# An antibody Fv against a Rhodobacterales DUF6455 protein

The starting design was an antibody Fv that sat across a loop of a DUF6455 domain-containing protein from Rhodobacterales, with VH reaching the helix on one side and VL the helix on the other.

Target: MPALSPDTLTIDAFEERMRLRRRMFAQCGVSVAALHAAQDLDAAARRSVETCVSCDADGSCAAWLGAGQRGETPPRFCPNRDLIASLRADGRADMPVS

Starting design: VH: QVQLQESGPGLVKPSETLSLTCTVSGFSISSNDWHWVRQAPGKGLEWLGVILKSGSTEYNTPFTSRLTISVDTSKNQFSLKLSSVTAADTAVYYCAREETPAFDHWGQGTLVTVSS VL: EIVLTQSPDFQSVTPKEKVTITCRASQSVDNQLHWYQQKPDQSPKLLIKHAKTLHSGIPSRFSGSGSGTDFTLTINSLEAEDAATYYCQQNFSDLSTFGQGTKLEIK

Folding the sequences together gives this model.
Amino acid sequence: MPALSPDTLTIDAFEERMRLRRRMFAQCGVSVAALHAAQDLDAAARRSVETCVSCDADGSCAAWLGAGQRGETPPRFCPNRDLIASLRADGRADMPVS
Amino acid sequence: QVQLQESGPGLVKPSETLSLTCTVSGFSISSNDWHWVRQAPGKGLEWLGVILKSGSTEYNTPFTSRLTISVDTSKNQFSLKLSSVTAADTAVYYCAREETPAFDHWGQGTLVTVSS
Amino acid sequence: EIVLTQSPDFQSVTPKEKVTITCRASQSVDNQLHWYQQKPDQSPKLLIKHAKTLHSGIPSRFSGSGSGTDFTLTINSLEAEDAATYYCQQNFSDLSTFGQGTKLEIK
């Protein structure tokens, strides 16, 4: 696989970053799918895609998620920290449902 | 050039509230996360908490009930209030800018003494 | 809480020697480990970020290494102005922590 520039990713690399994004949000109690469905939050959720595409901390993200933590406050290295923190503070954190 | 300056009373009585302000110049406060760190005389650095760009705050566990960090974007300032202080809260207090994830700019620090 | 344990607590060193300071994390922090220098009566100063990246304006005699749990700060030819206390810091978790500090003095 060729090395990527900062502005481009392979489809596989993009998909892996999207898996990490979903897991990070879910680990912090936020459903990304629910955010895309909410009219007032969809733009922020789409911006979080761009943030993870350009993130330099994907290795730390994978390591943090591998520790298996649930319901955590987001780690300080995460560039979506502000978005996640605001959603948790507003009580919009997702609760498990069937 | 980014500069941070702590200000506030240097002496606070026990049980009262310690209140400090960090004035930021040379940079917009709304673009970064901002931290408070303290250092008791002869001791190491202790992280107190952060106010995020979003306005959300995160506090170190021992301080969750006593610490408030706030921001005033119109004055380019952020502030710390620590309630119910004791002699153990005597320290030099620093404000710091996070340039994710490290603290790249620090104020010069202000000593706050808690004394009856 | 992630505890950072530095070693040694104190070291007296001769100018131009190589100095090594270690920081051990109680759990993996990947590369989210940073080093600061604090001279007496001064604010801390960022030296190294992400374990290995020298901050702008820091002399090349400083270097960092490690990942995971074991990290090292190296000063390759100590100068008198390097007498200071050195701290490691992690930002891997939501609660940042500092090591207890390592004080270097010049003989």
């Amino acid at each position: 696989m060729p090395a990527l520039s900062p502005d481009t990713l392979t489809i596989d690399a993009f998909e892996e970053r999207m898996r990490l994004r979903r897991r990070m949000f879910a680990q912090c109690g936020v459903s990304v799918a629910a955010l895309h469905a909410a009219q007032d939050l969809d733009a922020a959720a789409r911006r979080s895609v761009e943030t993870c595409v350009s993130c330099d901390a994907d290795g730390s993200c994978a390591a943090w998620l591998g520790a298996g933590q649930r319901g955590e406050t987001p780690p300080r290295f995460c560039p979506n920290r502000d978005l996640i923190a605001s959603l948790r503070a507003d009580g919009r954190a997702d609760m498990p449902v069937s | 050039q980014v500069q941070l300056q702590e200000s506030g009373p240097g002496l606070v009585k026990p049980s009262e509230t310690l209140s400090l302000t960090c004035t930021v110049s040379g940079f917009s406060i709304s673009s970064n996360d901002w931290h408070w760190v303290r250092q008791a005389p002869g001791k190491g650095l202790e992280w107190l908490g952060v106010i995020l760009k979003s306005g959300s705050t995160e506090y170190n566990t021992p301080f969750t009930s006593r610490l408030t960090i706030s921001v005033d974007t119109s004055k380019n300032q952020f502030s710390l209030k620590l309630s119910s202080v004791t002699a153990a809260d005597t320290a030099v207090y620093y404000c710091a800018r996070e340039e994710t994830p490290a603290f790249d700019h620090w104020g010069q620090g202000t000593l706050v003494t808690v004394s009856s | 809480e992630i505890v950072l344990t530095q070693s040694p607590d104190f070291q007296s060193v001769t100018p131009k020697e190589k100095v090594t300071i270690t920081c051990r994390a109680s759990q993996s922090v990947d590369n989210q480990l940073h080093w600061y220098q604090q001279k007496p009566d001064q604010s801390p100063k960022l030296l190294i970020k992400h374990a290995k990246t020298l901050h702008s304006g820091i002399p090349s005699r400083f270097s960092g290494s490690g990942s995971g749990t074991d990290f090292t700060l190296t000063i390759n030819s100590l100068e008198a102005e390097d007498a200071a206390t050195y701290y490691c810091q992690q930002n891997f978790s939501d609660l940042s922590t500092f090591g207890q500090g390592t004080k270097l003095e010049i003989k």

Residues are numbered sequentially along each chain, and the binder's are marked VH or VL. All structures and binding changes were computed rather than measured, and reflect how a structure prediction model rated each variant's interface.

The VH side was largely electrostatic. VH Glu98 formed salt bridges with target Arg76 and Arg81, VH Glu58 with Arg76, VH Asp33 with Arg81, and VH Lys53 with target Asp82. On the other side, VL Asp30, Asn31 and Gln32 hydrogen-bonded to target Ser60, while VL Phe92 rested against target Ser60, Ala63, Trp64 and Phe77. Each step mutated the best design so far, called the parent, and was compared with it.

## The CDR3 loops and target Phe77

Step 1 combined VH T100D with VL N91S, and predicted affinity increased. VL Asn91 had leaned on target Arg76, whereas the serine made a backbone-to-backbone hydrogen bond with target Phe77. A smaller side chain may have let the main chains approach. VH Pro101 also gained contact with Phe77, although VH Val50 and Ser54 lost their packing. VH position 100 made no lasting contact before or after. Both mutations were kept.

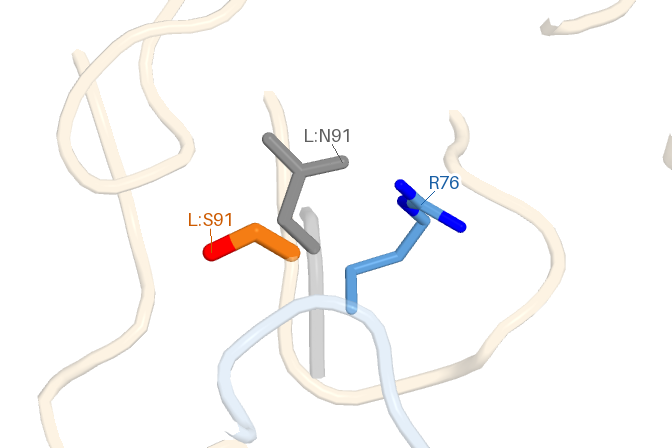
VL N91S beside target Arg76, with the old side chain in gray, the new one in orange and the target in blue. Here and below, any dashes link polar atoms that lie close in one sampled model; some don't hold up in repeat predictions, and the text doesn't count them.

In step 2, VH P101M with VL S91R/F92Y sharply decreased predicted affinity. All three original residues had touched target Phe77, and VL Phe92 also lay against target Ala63 and Trp64. The variant could not be placed reliably, so crowding by the larger side chains was only a possible explanation. The parent was retained.

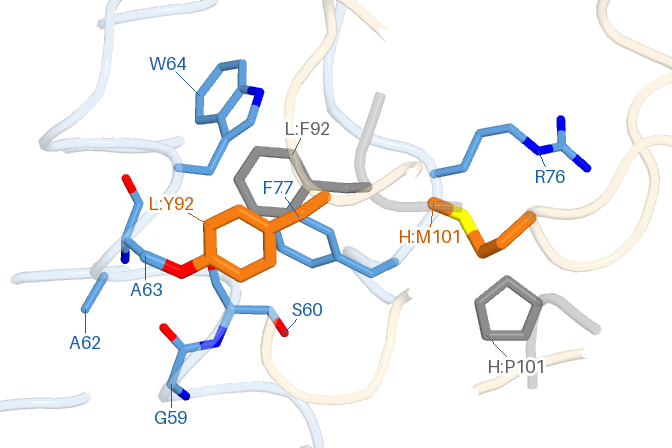
VL F92Y and VH P101M near target Ser60, Ala63, Trp64, Arg76 and Phe77.

Step 3, VH S56V/P101N with VL N31K, was expected to enhance affinity. VH Ser56 had only grazed the target helix, while valine packed against target Ala85, a natural pairing of small nonpolar groups. VH Asn101 preserved the proline's contact with target Phe77. VL Lys31 exchanged a hydrogen bond to target Ser60 for one to the backbone of target Asp56, plausibly through its longer reach. Their separate contributions were unknown, and all three were carried forward.

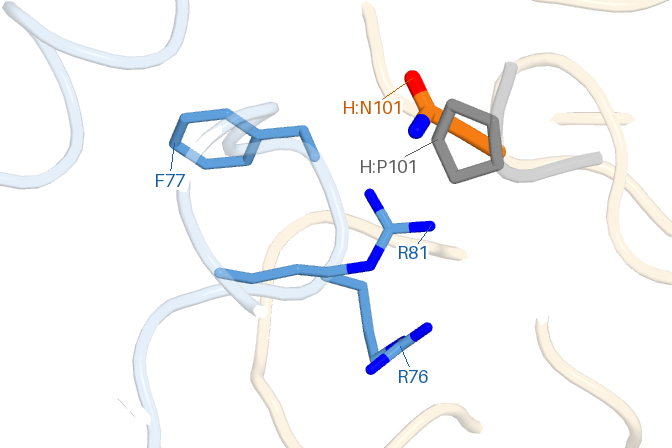
VH P101N with target Arg76, Phe77 and Arg81.

## Around target Arg81 and Ser60

With VH L52K and VL K31I/D94E in step 4, predicted affinity fell steeply. In the parent, VH Leu52 lay loosely near target Arg76 and Arg81, VL Lys31 bonded to target Asp56, and VL Asp94 touched target Thr73. No dependable pose emerged. An isoleucine side chain cannot hydrogen-bond, however, and lysine may have been repelled by the arginines. The mutations were dropped.

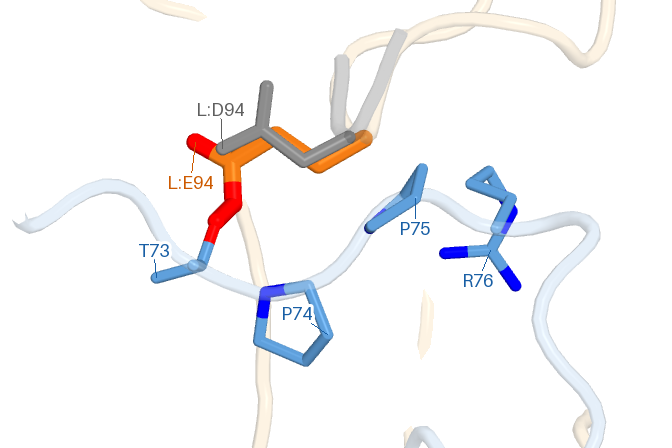
VL D94E beside target Thr73, Pro74, Pro75 and Arg76.

Step 5 introduced VH D33T/L52D and VL F92I, which were expected to reduce affinity greatly. VH Asp33 had by then formed salt bridges with both target Arg76 and Arg81, which neutral threonine cannot do. Isoleucine also removed the ring that had faced target Trp64 and Phe77. Either loss could have mattered, but the variant's placement was uncertain, and the parent stayed.

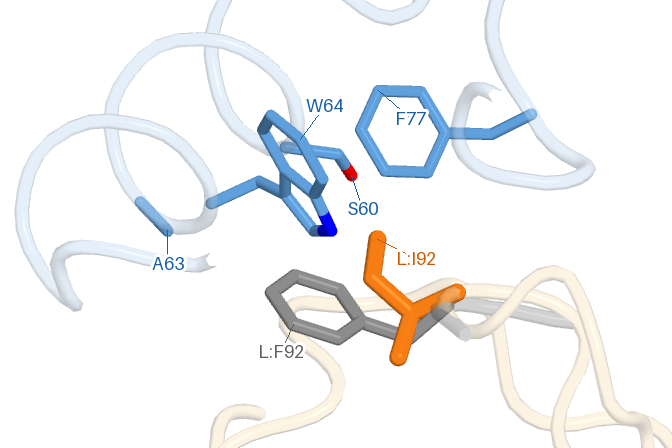
VL F92I, laid onto the parent's pose, among target Ser60, Ala63, Trp64 and Phe77.

In step 6, VH E99D with VL Q32W/S96W brought a large decrease in predicted affinity. Of the replaced residues, only VL Gln32 had steadily engaged the target, bonding to Ser60 and packing against Phe77. The tryptophans may have been too bulky, though there was no trustworthy structure to confirm it. None of these mutations was kept.

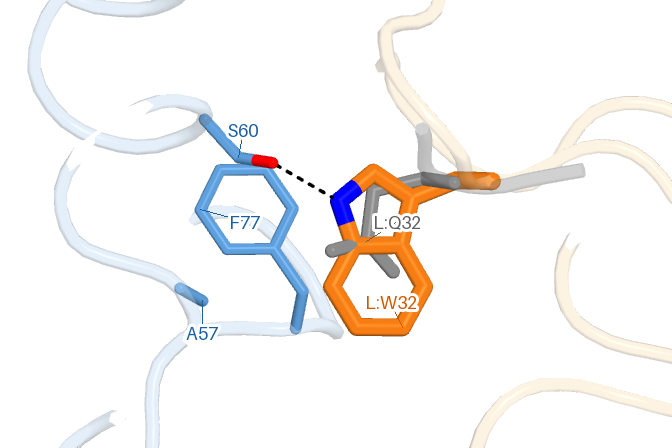
VL Q32W with target Ala57, Ser60 and Phe77.

## CDR-H2 and the target from Thr73 to Ser86

Step 7 joined VH E58M to VL V29I/D94G, and predicted affinity rose. VH Glu58 had touched target Thr73 but no longer held its original salt bridge, so its charge was perhaps dispensable. Methionine reached both Thr73 and the nonpolar ring of target Pro74. VL Gly94 only brushed the loop where aspartate had packed, and VL position 29 made no steady contact in either form. This variant became the parent.

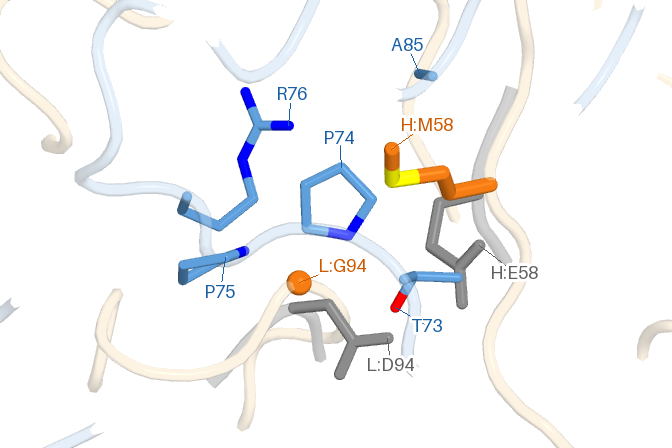
VL D94G and VH E58M near target Thr73, Pro74, Pro75, Arg76 and Ala85.

VH L52Q/S54R, in step 8, left predicted affinity essentially unchanged. Glutamine replaced the leucine's packing against target Asp82 with hydrogen bonds to target Arg76 and Asp82. Arginine made a salt bridge to Asp82 but gave up the serine's bond to target Ser86. Polar groups must shed water to pair, which may explain why the new bonds brought no net gain. The parent was kept.

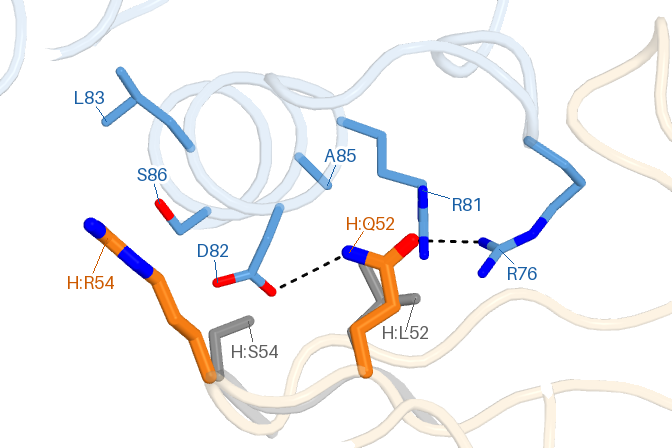
VH L52Q/S54R with target Arg76, Arg81, Asp82, Leu83 and Ser86.

Step 9, VH H35L/S54K with VL S91G, was expected to reduce affinity. VH Lys54 lost the serine's hydrogen bonds to target Asp82 and Ser86, and VH Leu35 lost the histidine's faint contact with target Arg76. VL Gly91 retained the backbone bond to target Phe77, but a bond from VH Asn101 to the Arg76 backbone disappeared. The missing hydrogen bonds were a plausible cause, and the variant was set aside.

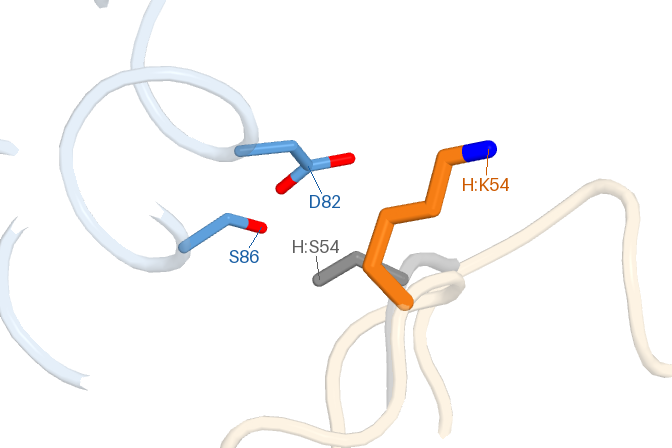
VH S54K beside target Asp82 and Ser86.

## The surroundings of target Arg76

In step 10, VH N101Y with VL S91D strongly decreased predicted affinity. The parent's asparagine and serine had bonded to the backbones of target Arg76 and Phe77, respectively. The model found no convincing arrangement for the variant, which was discarded. A large ring and a new charge may have fitted poorly so close to the target's main chain.

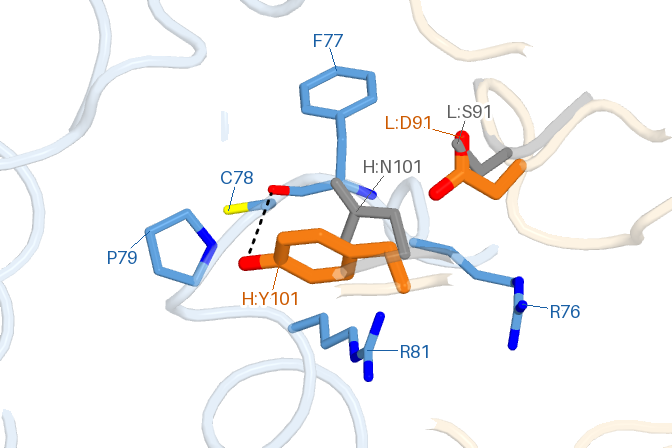
VH N101Y and VL S91D near target Arg76, Phe77, Cys78, Pro79 and Arg81.

Step 11 paired VH V50E with VL K31R/S93W, and predicted affinity dropped far below the parent's. VH Glu50 made salt bridges to target Arg76 and Arg81 where valine had packed against Arg76. VL Arg31 kept the bond to target Asp56, and VL Trp93 reached target Trp64, which the serine had not. These contacts did not explain the drop. VH Asp33 did lose its bridge to Arg76, so the added acid may have competed for arginines that already had partners. The parent remained.

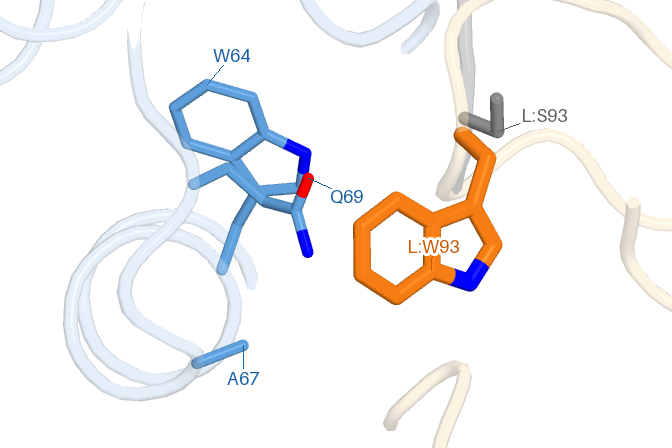
VL S93W with target Trp64, Ala67 and Gln69.

In step 12, VH L52I/T57A with VL L95E was expected to enhance affinity. Isoleucine lay against target Asp82 as leucine had, and the other two positions had no steady contact before or after. The benefit may have been indirect: VL Ser93 gained a backbone bond to target Arg76, VL Phe92 reached target Ser60, and VH Met58 traded target Pro74 for Ala85. All three mutations were carried forward.

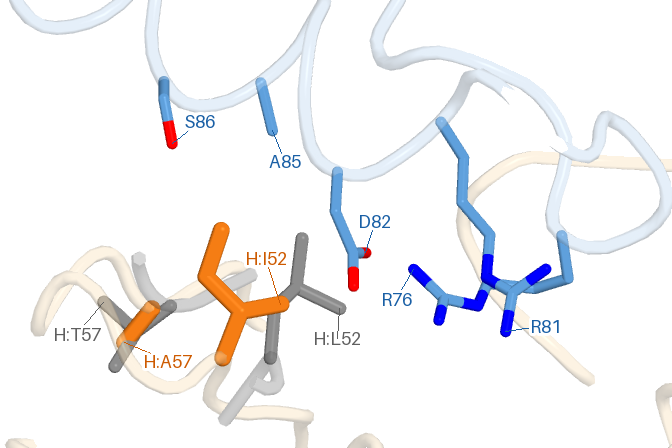
VH L52I/T57A near target Arg76, Arg81, Asp82, Ala85 and Ser86.

## CDR-L3 and the target loop

VL T53L/S93Q/G94R, in step 13, greatly decreased predicted affinity. VL Gln93 bonded to target Gln69 in place of the Arg76 backbone, and VL Arg94 pressed against target Thr73, which glycine had only skimmed. VL position 53 stayed out of contact. Despite some gains elsewhere, VH Asp33 and Val50 lost their interactions with Arg76, suggesting a disturbed fit around that residue. The mutations were not retained.

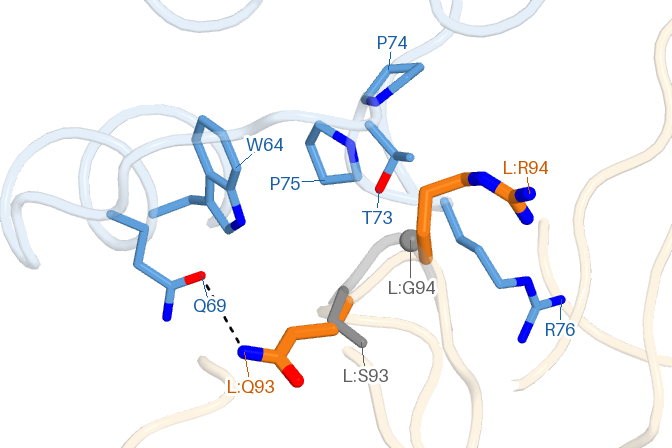
VL S93Q/G94R with target Trp64, Gln69 and Thr73 through Arg76.

Step 14 combined VH N101L with VL Q32W/F92Q and was expected to reduce affinity severely. It removed side chains that had hydrogen-bonded to target Arg76 and Ser60, along with the ring against target Trp64. All three had also packed around target Phe77. The new contacts could not be modelled with confidence, and the parent stood.

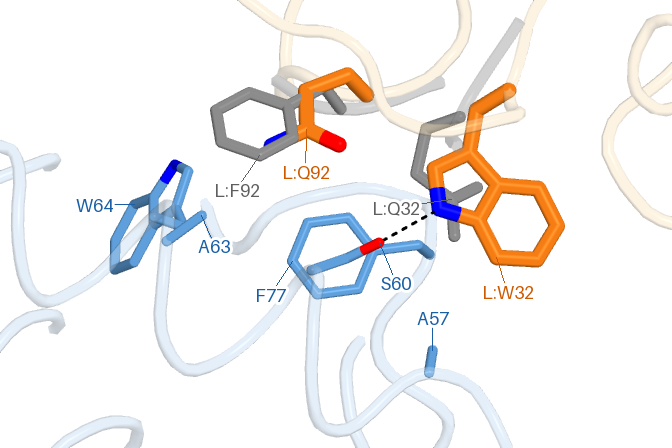
VL Q32W/F92Q among target Ala57, Ser60, Ala63, Trp64 and Phe77.

With VH N101L and VL S91R/G94Y in step 15, predicted affinity decreased by a wide margin. VH Leu101 packed against target Arg76 and Phe77 but lacked the asparagine's hydrogen bond. VL Arg91 lost the backbone bond to Phe77 and put a positive charge beside Arg76, while VH Asp33 lost its bridge to target Arg81. New packing by VL Tyr94 against target Thr73 and Arg76 apparently could not compensate, and the variant was dropped.

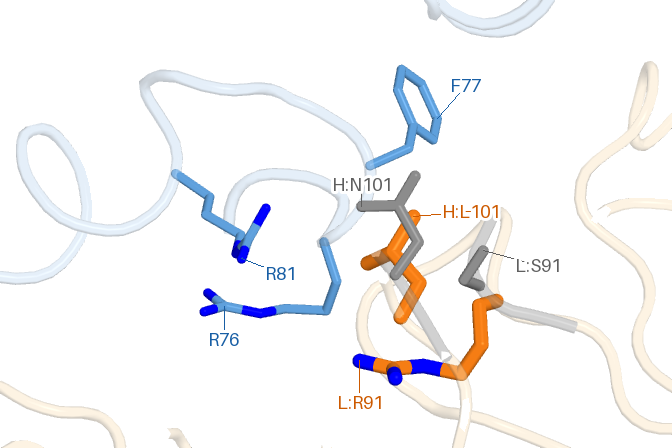
VH N101L and VL S91R beside target Arg76, Phe77 and Arg81.

## The whole interface

The best design came from step 12 and had far higher predicted affinity than the start, with a confidently modelled interface. It carried VH L52I/S56V/T57A/E58M/T100D/P101N and VL V29I/N31K/N91S/D94G/L95E.

Final design: VH: QVQLQESGPGLVKPSETLSLTCTVSGFSISSNDWHWVRQAPGKGLEWLGVIIKSGVAMYNTPFTSRLTISVDTSKNQFSLKLSSVTAADTAVYYCAREEDNAFDHWGQGTLVTVSS VL: EIVLTQSPDFQSVTPKEKVTITCRASQSIDKQLHWYQQKPDQSPKLLIKHAKTLHSGIPSRFSGSGSGTDFTLTINSLEAEDAATYYCQQSFSGESTFGQGTKLEIK

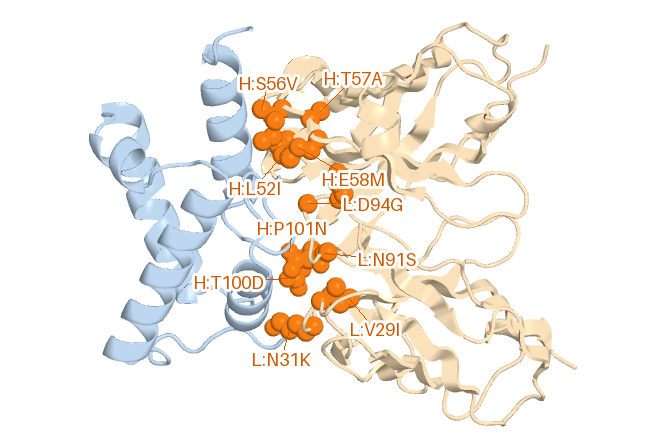
The final complex, with the target in pale blue, the binder in pale orange and side chains that differ from the start as orange spheres.

Because mutations always came in groups, preferences at single positions remained inferences. The predictions favored acids at VH 33 and 98 to pair with target Arg76 and Arg81, and compact polar residues, VH Asn101 and VL Ser91 and Ser93, to bond to the backbone of target Arg76 and Phe77. They favored VL Phe92 against target Trp64 and Phe77, and hydrogen-bonding side chains at VL 30 to 32 facing target Asp56 and Ser60. In CDR-H2, moderately sized nonpolar residues at VH 50, 52, 56 and 58 supplied packing, with VH Ser54 bonding to target Ser86.

The predictions disfavored variants that replaced VL Phe92 or Gln32, put bulky residues at VH 101 or VL 93, placed a charge at VL 91, or added an acid at VH 50 beside arginines that were already paired.